# Refining a minibinder against 5-formyltetrahydrofolate cyclo-ligase

The target is 5-formyltetrahydrofolate cyclo-ligase from Flavobacteriales.

Target sequence: MDKFTARKKYQTLRSKLSKNKILDLSIKIANNCLDLNIWSNENYHIYLSIDKKNEVDTKPIINILDGRQKNIIISKSDFKTYSLKNYLLNEDVILKENKYGIPEPINGIQINSDIIDVVFVPLLAYDSKGNRVGYGKGFYDRFLENLGSKTIKIGLSFFPPELLITNIDEKDIKLDYCVSPEKIFNFL

Starting binder: MSRAKRIKAYRKAKREAEKQFKKGEESFRMIFFFGGRLHSFEATKENYDEFLELLLNNPEKLVELLKQ

Computed backbone of the complex, before any changes:
Amino acid sequence: MDKFTARKKYQTLRSKLSKNKILDLSIKIANNCLDLNIWSNENYHIYLSIDKKNEVDTKPIINILDGRQKNIIISKSDFKTYSLKNYLLNEDVILKENKYGIPEPINGIQINSDIIDVVFVPLLAYDSKGNRVGYGKGFYDRFLENLGSKTIKIGLSFFPPELLITNIDEKDIKLDYCVSPEKIFNFL
Amino acid sequence: MSRAKRIKAYRKAKREAEKQFKKGEESFRMIFFFGGRLHSFEATKENYDEFLELLLNNPEKLVELLKQ
Repeated sequence: MDKFTARKKYQTLRSKLSKNKILDLSIKIANNCLDLNIWSNENYHIYLSIDKKNEVDTKPIINILDGRQKNIIISKSDFKTYSLKNYLLNEDVILKENKYGIPEPINGIQINSDIIDVVFVPLLAYDSKGNRVGYGKGFYDRFLENLGSKTIKIGLSFFPPELLITNIDEKDIKLDYCVSPEKIFNFL
Repeated sequence: MSRAKRIKAYRKAKREAEKQFKKGEESFRMIFFFGGRLHSFEATKENYDEFLELLLNNPEKLVELLKQ
């Protein structure tokens, strides 16, 4: 299945999920993340889910990270450079939706990407080799290139992987894991 | 869970509930971490004070109630 067909298929499948179903599945995903071997790490990057796009709701995982007293790092998109600026999430951070409906920090402490131990990666689709398909703007492709080689990359999905997604740039950074409501997929 | 952690969780949950009810929501899904797992319940103006009190004072009882 090529990446363009996969993008359309999974956008359609997501659109069928109700708000309550998304949250139920997202809680299952978050609880499955507890079984990953990642929790000795300190610094976790996580995206803030976009309600309009029926994404995996990351608030349950943020709740786990907060309850475990981890450092939580979020991002603001820079549309001039298609890059992510990283901020520490704490009680003082104010989140506001930008003009694209994307939640982002408007204040806080900026964080260098080199300290990030674990990253949760948004996607529409993925395959059995850890290739991923996003929204096509390349933000996470650039972001992942700047991470250390030891940084753990975790996709979140409501759905199982495709066997193979074609027309993927071979230079793109692969996932290490993807967590679904049913199981953890390991690509290592 | 220590008493300090329970007080912090209670205050966070209470602020979230007040924020949602001020928006005019009749109910919303509240999420909390306890006993190594995430749990959720449907918070309403009628039940949230009782459930938040349980979260503060007896979270084991709250989890048992939510299993039913």

All structures and effects on binding described here are computed predictions, not measurements.

## 1. F33W

The starting binder is the first reference. Its F33, on strand 1, packs against target L34 and I64. Would dropping F33W from consideration mean missing a better binder?

Result: No, predicted binding declines, and the reference stays. W33 touches the same residues, so the larger ring may add bulk without useful contact.

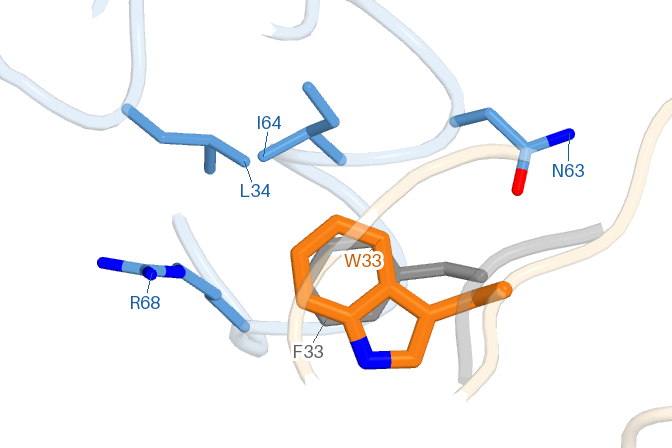
F33W beside target L34, N63, I64 and R68, with the old side chain gray, the new one orange and target residues blue. Here and below, any dashes link polar atoms that lie close in one sampled model; a bond that most other predictions lack is treated as absent in the text.

## 2. K8N, F32Y and L38Y

Binder K8 (helix 1) grazes target E91, and F32 (strand 1) has no stable contact. L38 (strand 2) packs against target P60 and I64, with a backbone hydrogen bond to N31. Is this variant predicted to bind more tightly than the reference?

Result: No, far less tightly, and it is discarded. No reliable binding arrangement emerges. Crowding by Y38 is plausible, but this variant cannot separate the changes.

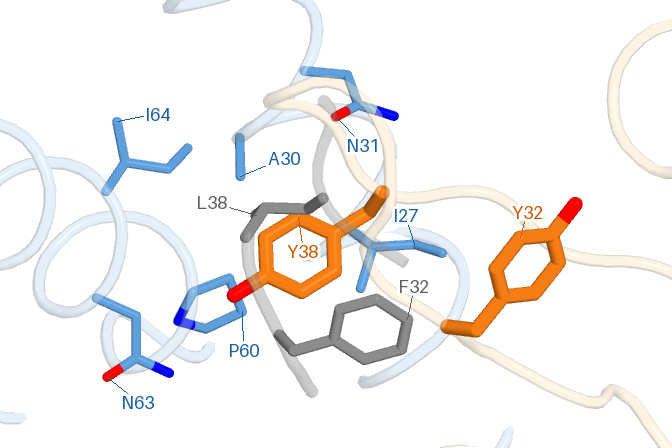
L38Y and F32Y with target I27, A30, N31, P60, N63 and I64.

## 3. K5L, F33Y and L66I

Binder K5 (helix 1) brushes target Q69, F33 rests on target L34 and I64, and binder L66 (helix 3) has no lasting contact. Does predicted binding go up, go down or stay flat?

Result: Up, and this variant becomes the reference. L5 packs against target Q69. Y33 keeps the old contacts, adds target G67 and R68, and hydrogen-bonds to R68. Binder I66 stays out of contact, while K8 gains a salt bridge to target D66. The tyrosine hydroxyl is an appealing explanation, though credit belongs to the changes together.

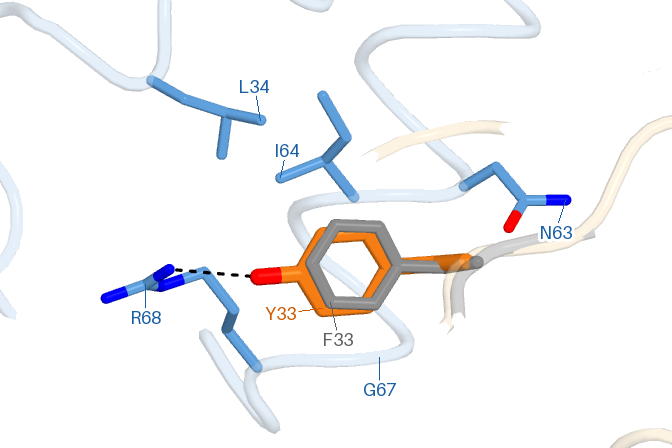
F33Y with target L34, N63, I64, G67 and R68.

## 4. R29H, I31H and L38V

On binder strand 1, R29 lies against target L23 and forms a salt bridge with D24, while I31 touches target I27, P60 and N63. Binder L38 contacts target N31, P60, N63 and I64. Which is predicted to bind more strongly, variant or reference?

Result: Neither; they look equivalent, so the reference stays. H29 keeps target L23 but loses the bridge. H31 packs against target K59 and P60 and hydrogen-bonds to N63, which binder K12 and Y33 also reach. V38 touches target I27 and I64 and keeps the backbone bond to N31. Gains may offset losses.

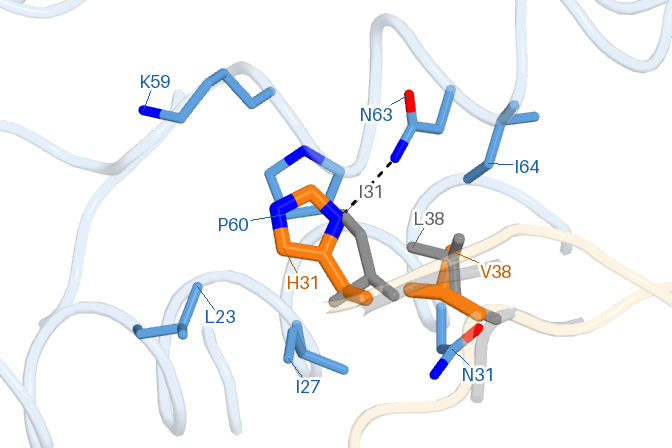
L38V and I31H with target L23, I27, N31, K59, P60, N63 and I64.

## 5. R29S

Here binder R29, the partner of target L23 and D24, changes alone. Briefly, what does R29S do to predicted binding?

Result: It impairs it and is not kept. S29 still touches target L23 but cannot pair with D24. Histidine also lost that bridge, so serine's smaller surface, or the lack of compensating changes, may matter too.

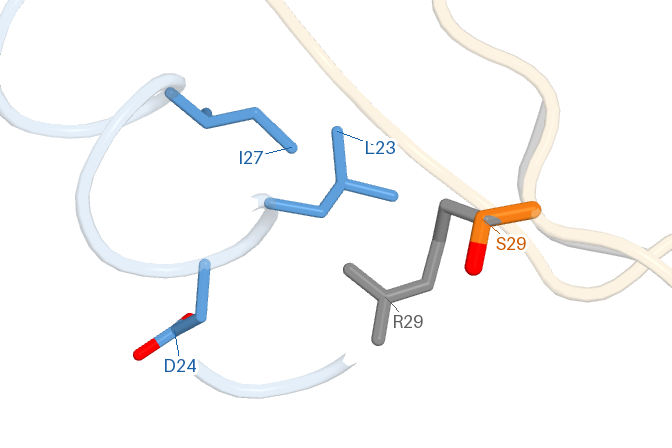
R29S with target L23, D24 and I27.

## 6. K12M

Binder K12, on helix 1, forms a salt bridge with target D66. Is K12M expected to enhance or reduce affinity?

Result: Neither is expected, and lysine stays. Uncharged M12 only skims target D66. The lysine bridge seems to contribute little, perhaps because binder K8 also pairs with that aspartate.

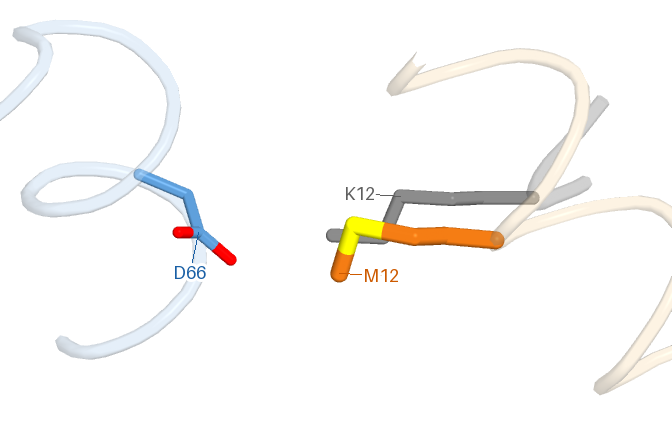
K12M with target D66.

## 7. L38Y

Binder L38 sits against target P60, N63 and I64, its backbone bonded to N31. Would skipping L38Y alone mean missing a better binder?

Result: No, predicted binding falls sharply, and leucine stays. The binder has no dependable placement. Tyrosine is probably too large for this largely nonpolar patch, which could also account for variant 2.

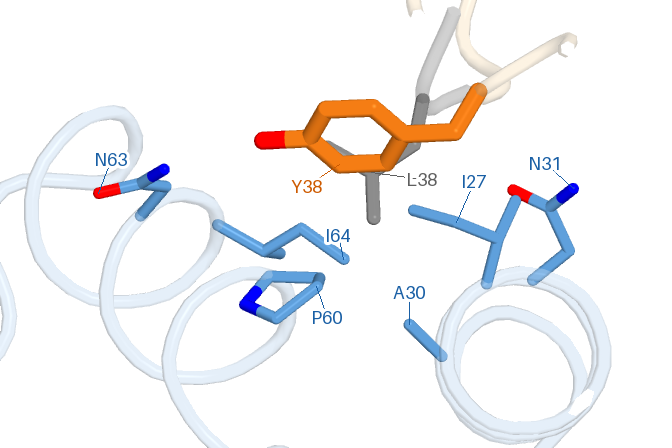
L38Y with target I27, A30, N31, P60, N63 and I64.

## 8. L5Q, R29K and F32K

Binder L5 packs against target Q69, R29 meets target L23 and D24, and F32 grazes target N63. Does this variant bind more tightly in the prediction?

Result: No, less tightly, so the reference holds. The binder shifts: K29 now makes a salt bridge and a backbone hydrogen bond with target E97, and K32 bonds to the backbone of target E91. Q5 loses steady contact, and binder I31 leaves target N63. The new polar contacts apparently do not replace the old fit, though no single change can be blamed.

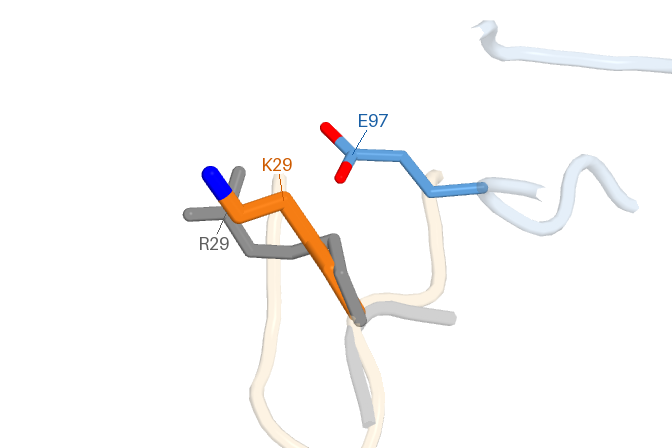
R29K with target E97, the old binder laid onto the new pose.

## 9. L5N

Binder L5, which leans on target Q69, now changes alone. Is predicted binding up, down or flat with L5N?

Result: Flat, and leucine stays. N5 has only a glancing contact with target Q69, suggesting that packing here carries little of the interface.

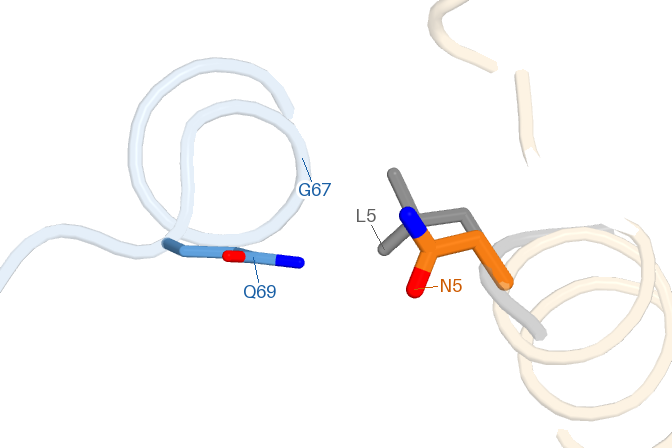
L5N with target G67 and Q69.

## 10. S40P

Binder S40, on strand 2, lightly touches target I27. Which ranks higher in predicted binding, S40P or the reference?

Result: The reference, which is retained. P40 packs against target I27 and binder L38 gains packing on target N31, so the contacts do not explain the decline. Proline lacks a backbone NH and may distort the strand.

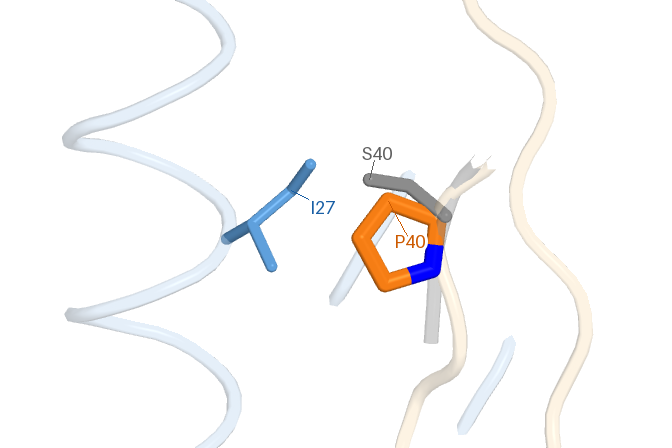
S40P with target I27.

## 11. K12R

Binder K12 pairs with target D66, and arginine preserves its positive charge. In brief, how does K12R affect predicted binding?

Result: It improves it, giving a new reference. R12 keeps the bridge. Binder K8 gains packing on target D66 and R11 gains a salt bridge to target E91, while L38 loses target N63. Since methionine was tolerated, the benefit may come from arginine's broad guanidinium group settling helix 1, beyond charge alone.

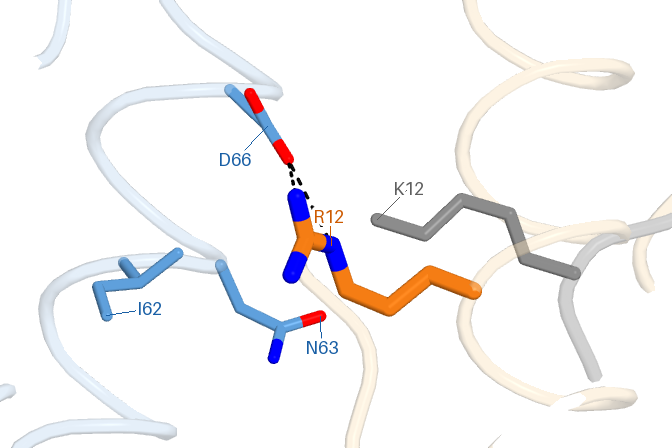
K12R with target I62, N63 and D66.

## 12. R29G

Glycine removes the binder side chain that meets target L23 and D24. Is R29G expected to raise or lower affinity?

Result: It is expected to lower it greatly, and is rejected. No trustworthy complex is found. Losing both packing and charge, while making the strand more flexible, probably costs more than serine did.

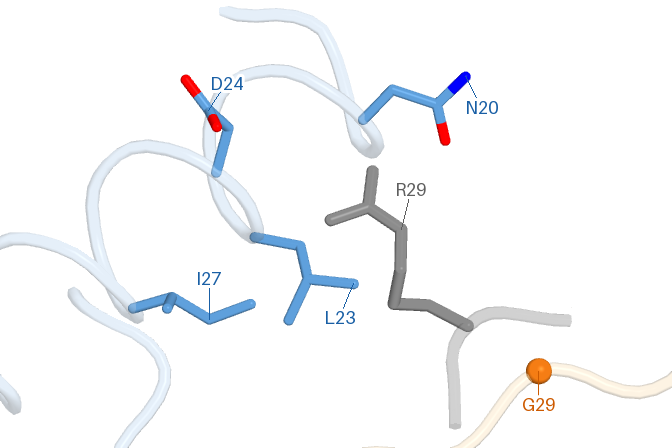
R29G with target N20, L23, D24 and I27.

## 13. R11K

Binder R11, on helix 1, forms a salt bridge with target E91. Would leaving out R11K mean missing a better binder?

Result: No, predicted binding is about the same, and arginine stays. K11 scarcely reaches target E91, so this bridge looks dispensable.

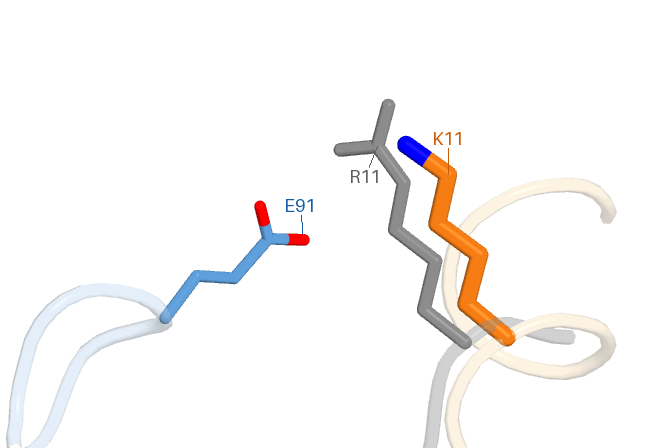
R11K with target E91.

## 14. I31M

Binder I31 packs against target I27, P60 and N63. Is I31M predicted to bind more tightly than the reference?

Result: Yes, and it becomes the reference. M31 keeps target I27 and P60 and trades N63 for K59, while binder L38 regains target N63. The flexible, unbranched methionine may fit this surface more closely.

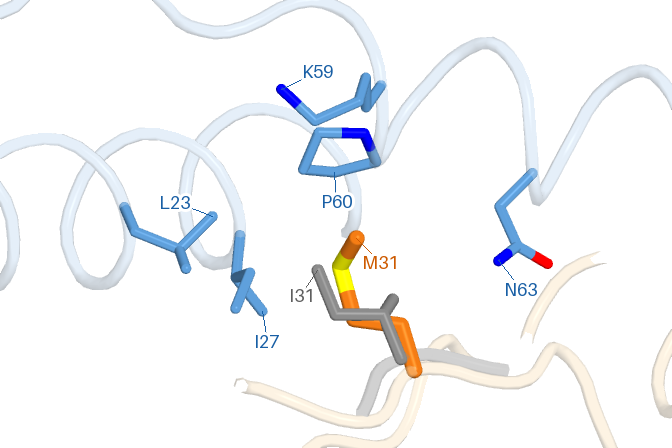
I31M with target L23, I27, K59, P60 and N63.

## 15. S40P

Binder S40 still grazes target I27, now in a reference carrying R12 and M31. Does S40P send predicted binding up, down or neither?

Result: Far down, and serine stays. P40 again packs against target I27, so a backbone penalty remains likelier than a contact problem.

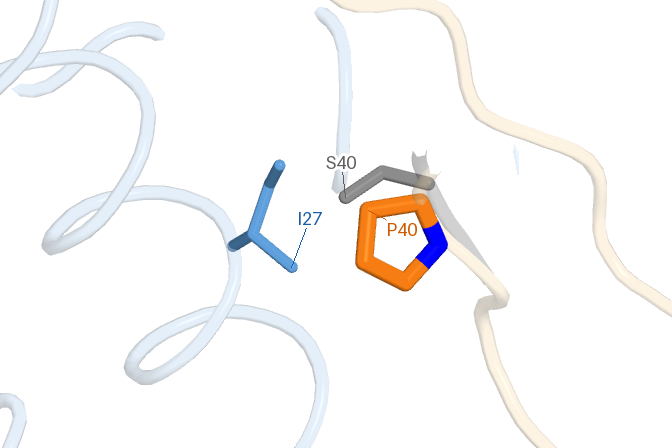
S40P with target I27.

## What this target wants

The best design is variant 14, carrying K5L, K12R, I31M, F33Y and L66I. Its interface is confidently modelled, and its predicted binding is far better than the starting binder's.

Final binder: MSRALRIKAYRRAKREAEKQFKKGEESFRMMFYFGGRLHSFEATKENYDEFLELLLNNPEKLVELIKQ

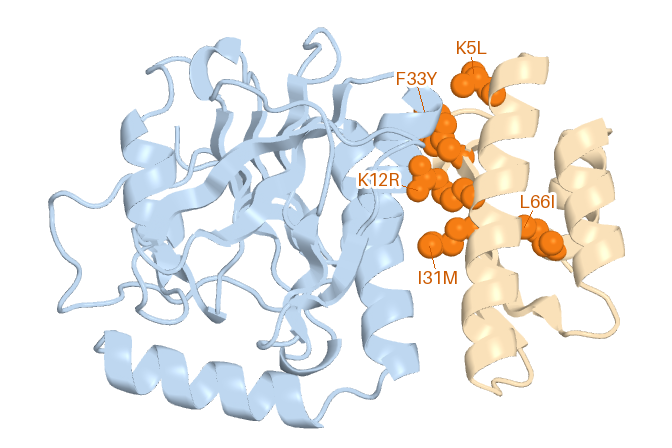
The final complex, with the target pale blue, the binder pale orange and side chains that differ from the start as orange spheres.

The predictions favor a closely fitted, mostly nonpolar strand face. Binder position 31 suits methionine against target I27, K59 and P60. Position 38 suits leucine against target I27, P60, N63 and I64, with its backbone bonded to N31. Tyrosine at 33, adopted alongside other changes, covers target L34 and I64 and hydrogen-bonds to R68.

Around that face, they favor arginine at binder 29 for target L23 and D24, and arginine at 12 for target N63 and D66, with binder K8 also pairing with D66. Positions 5 and 11 look more forgiving.

They disfavor tryptophan at binder 33, tyrosine at 38, serine or glycine at 29, and proline at 40, even where the change adds a contact.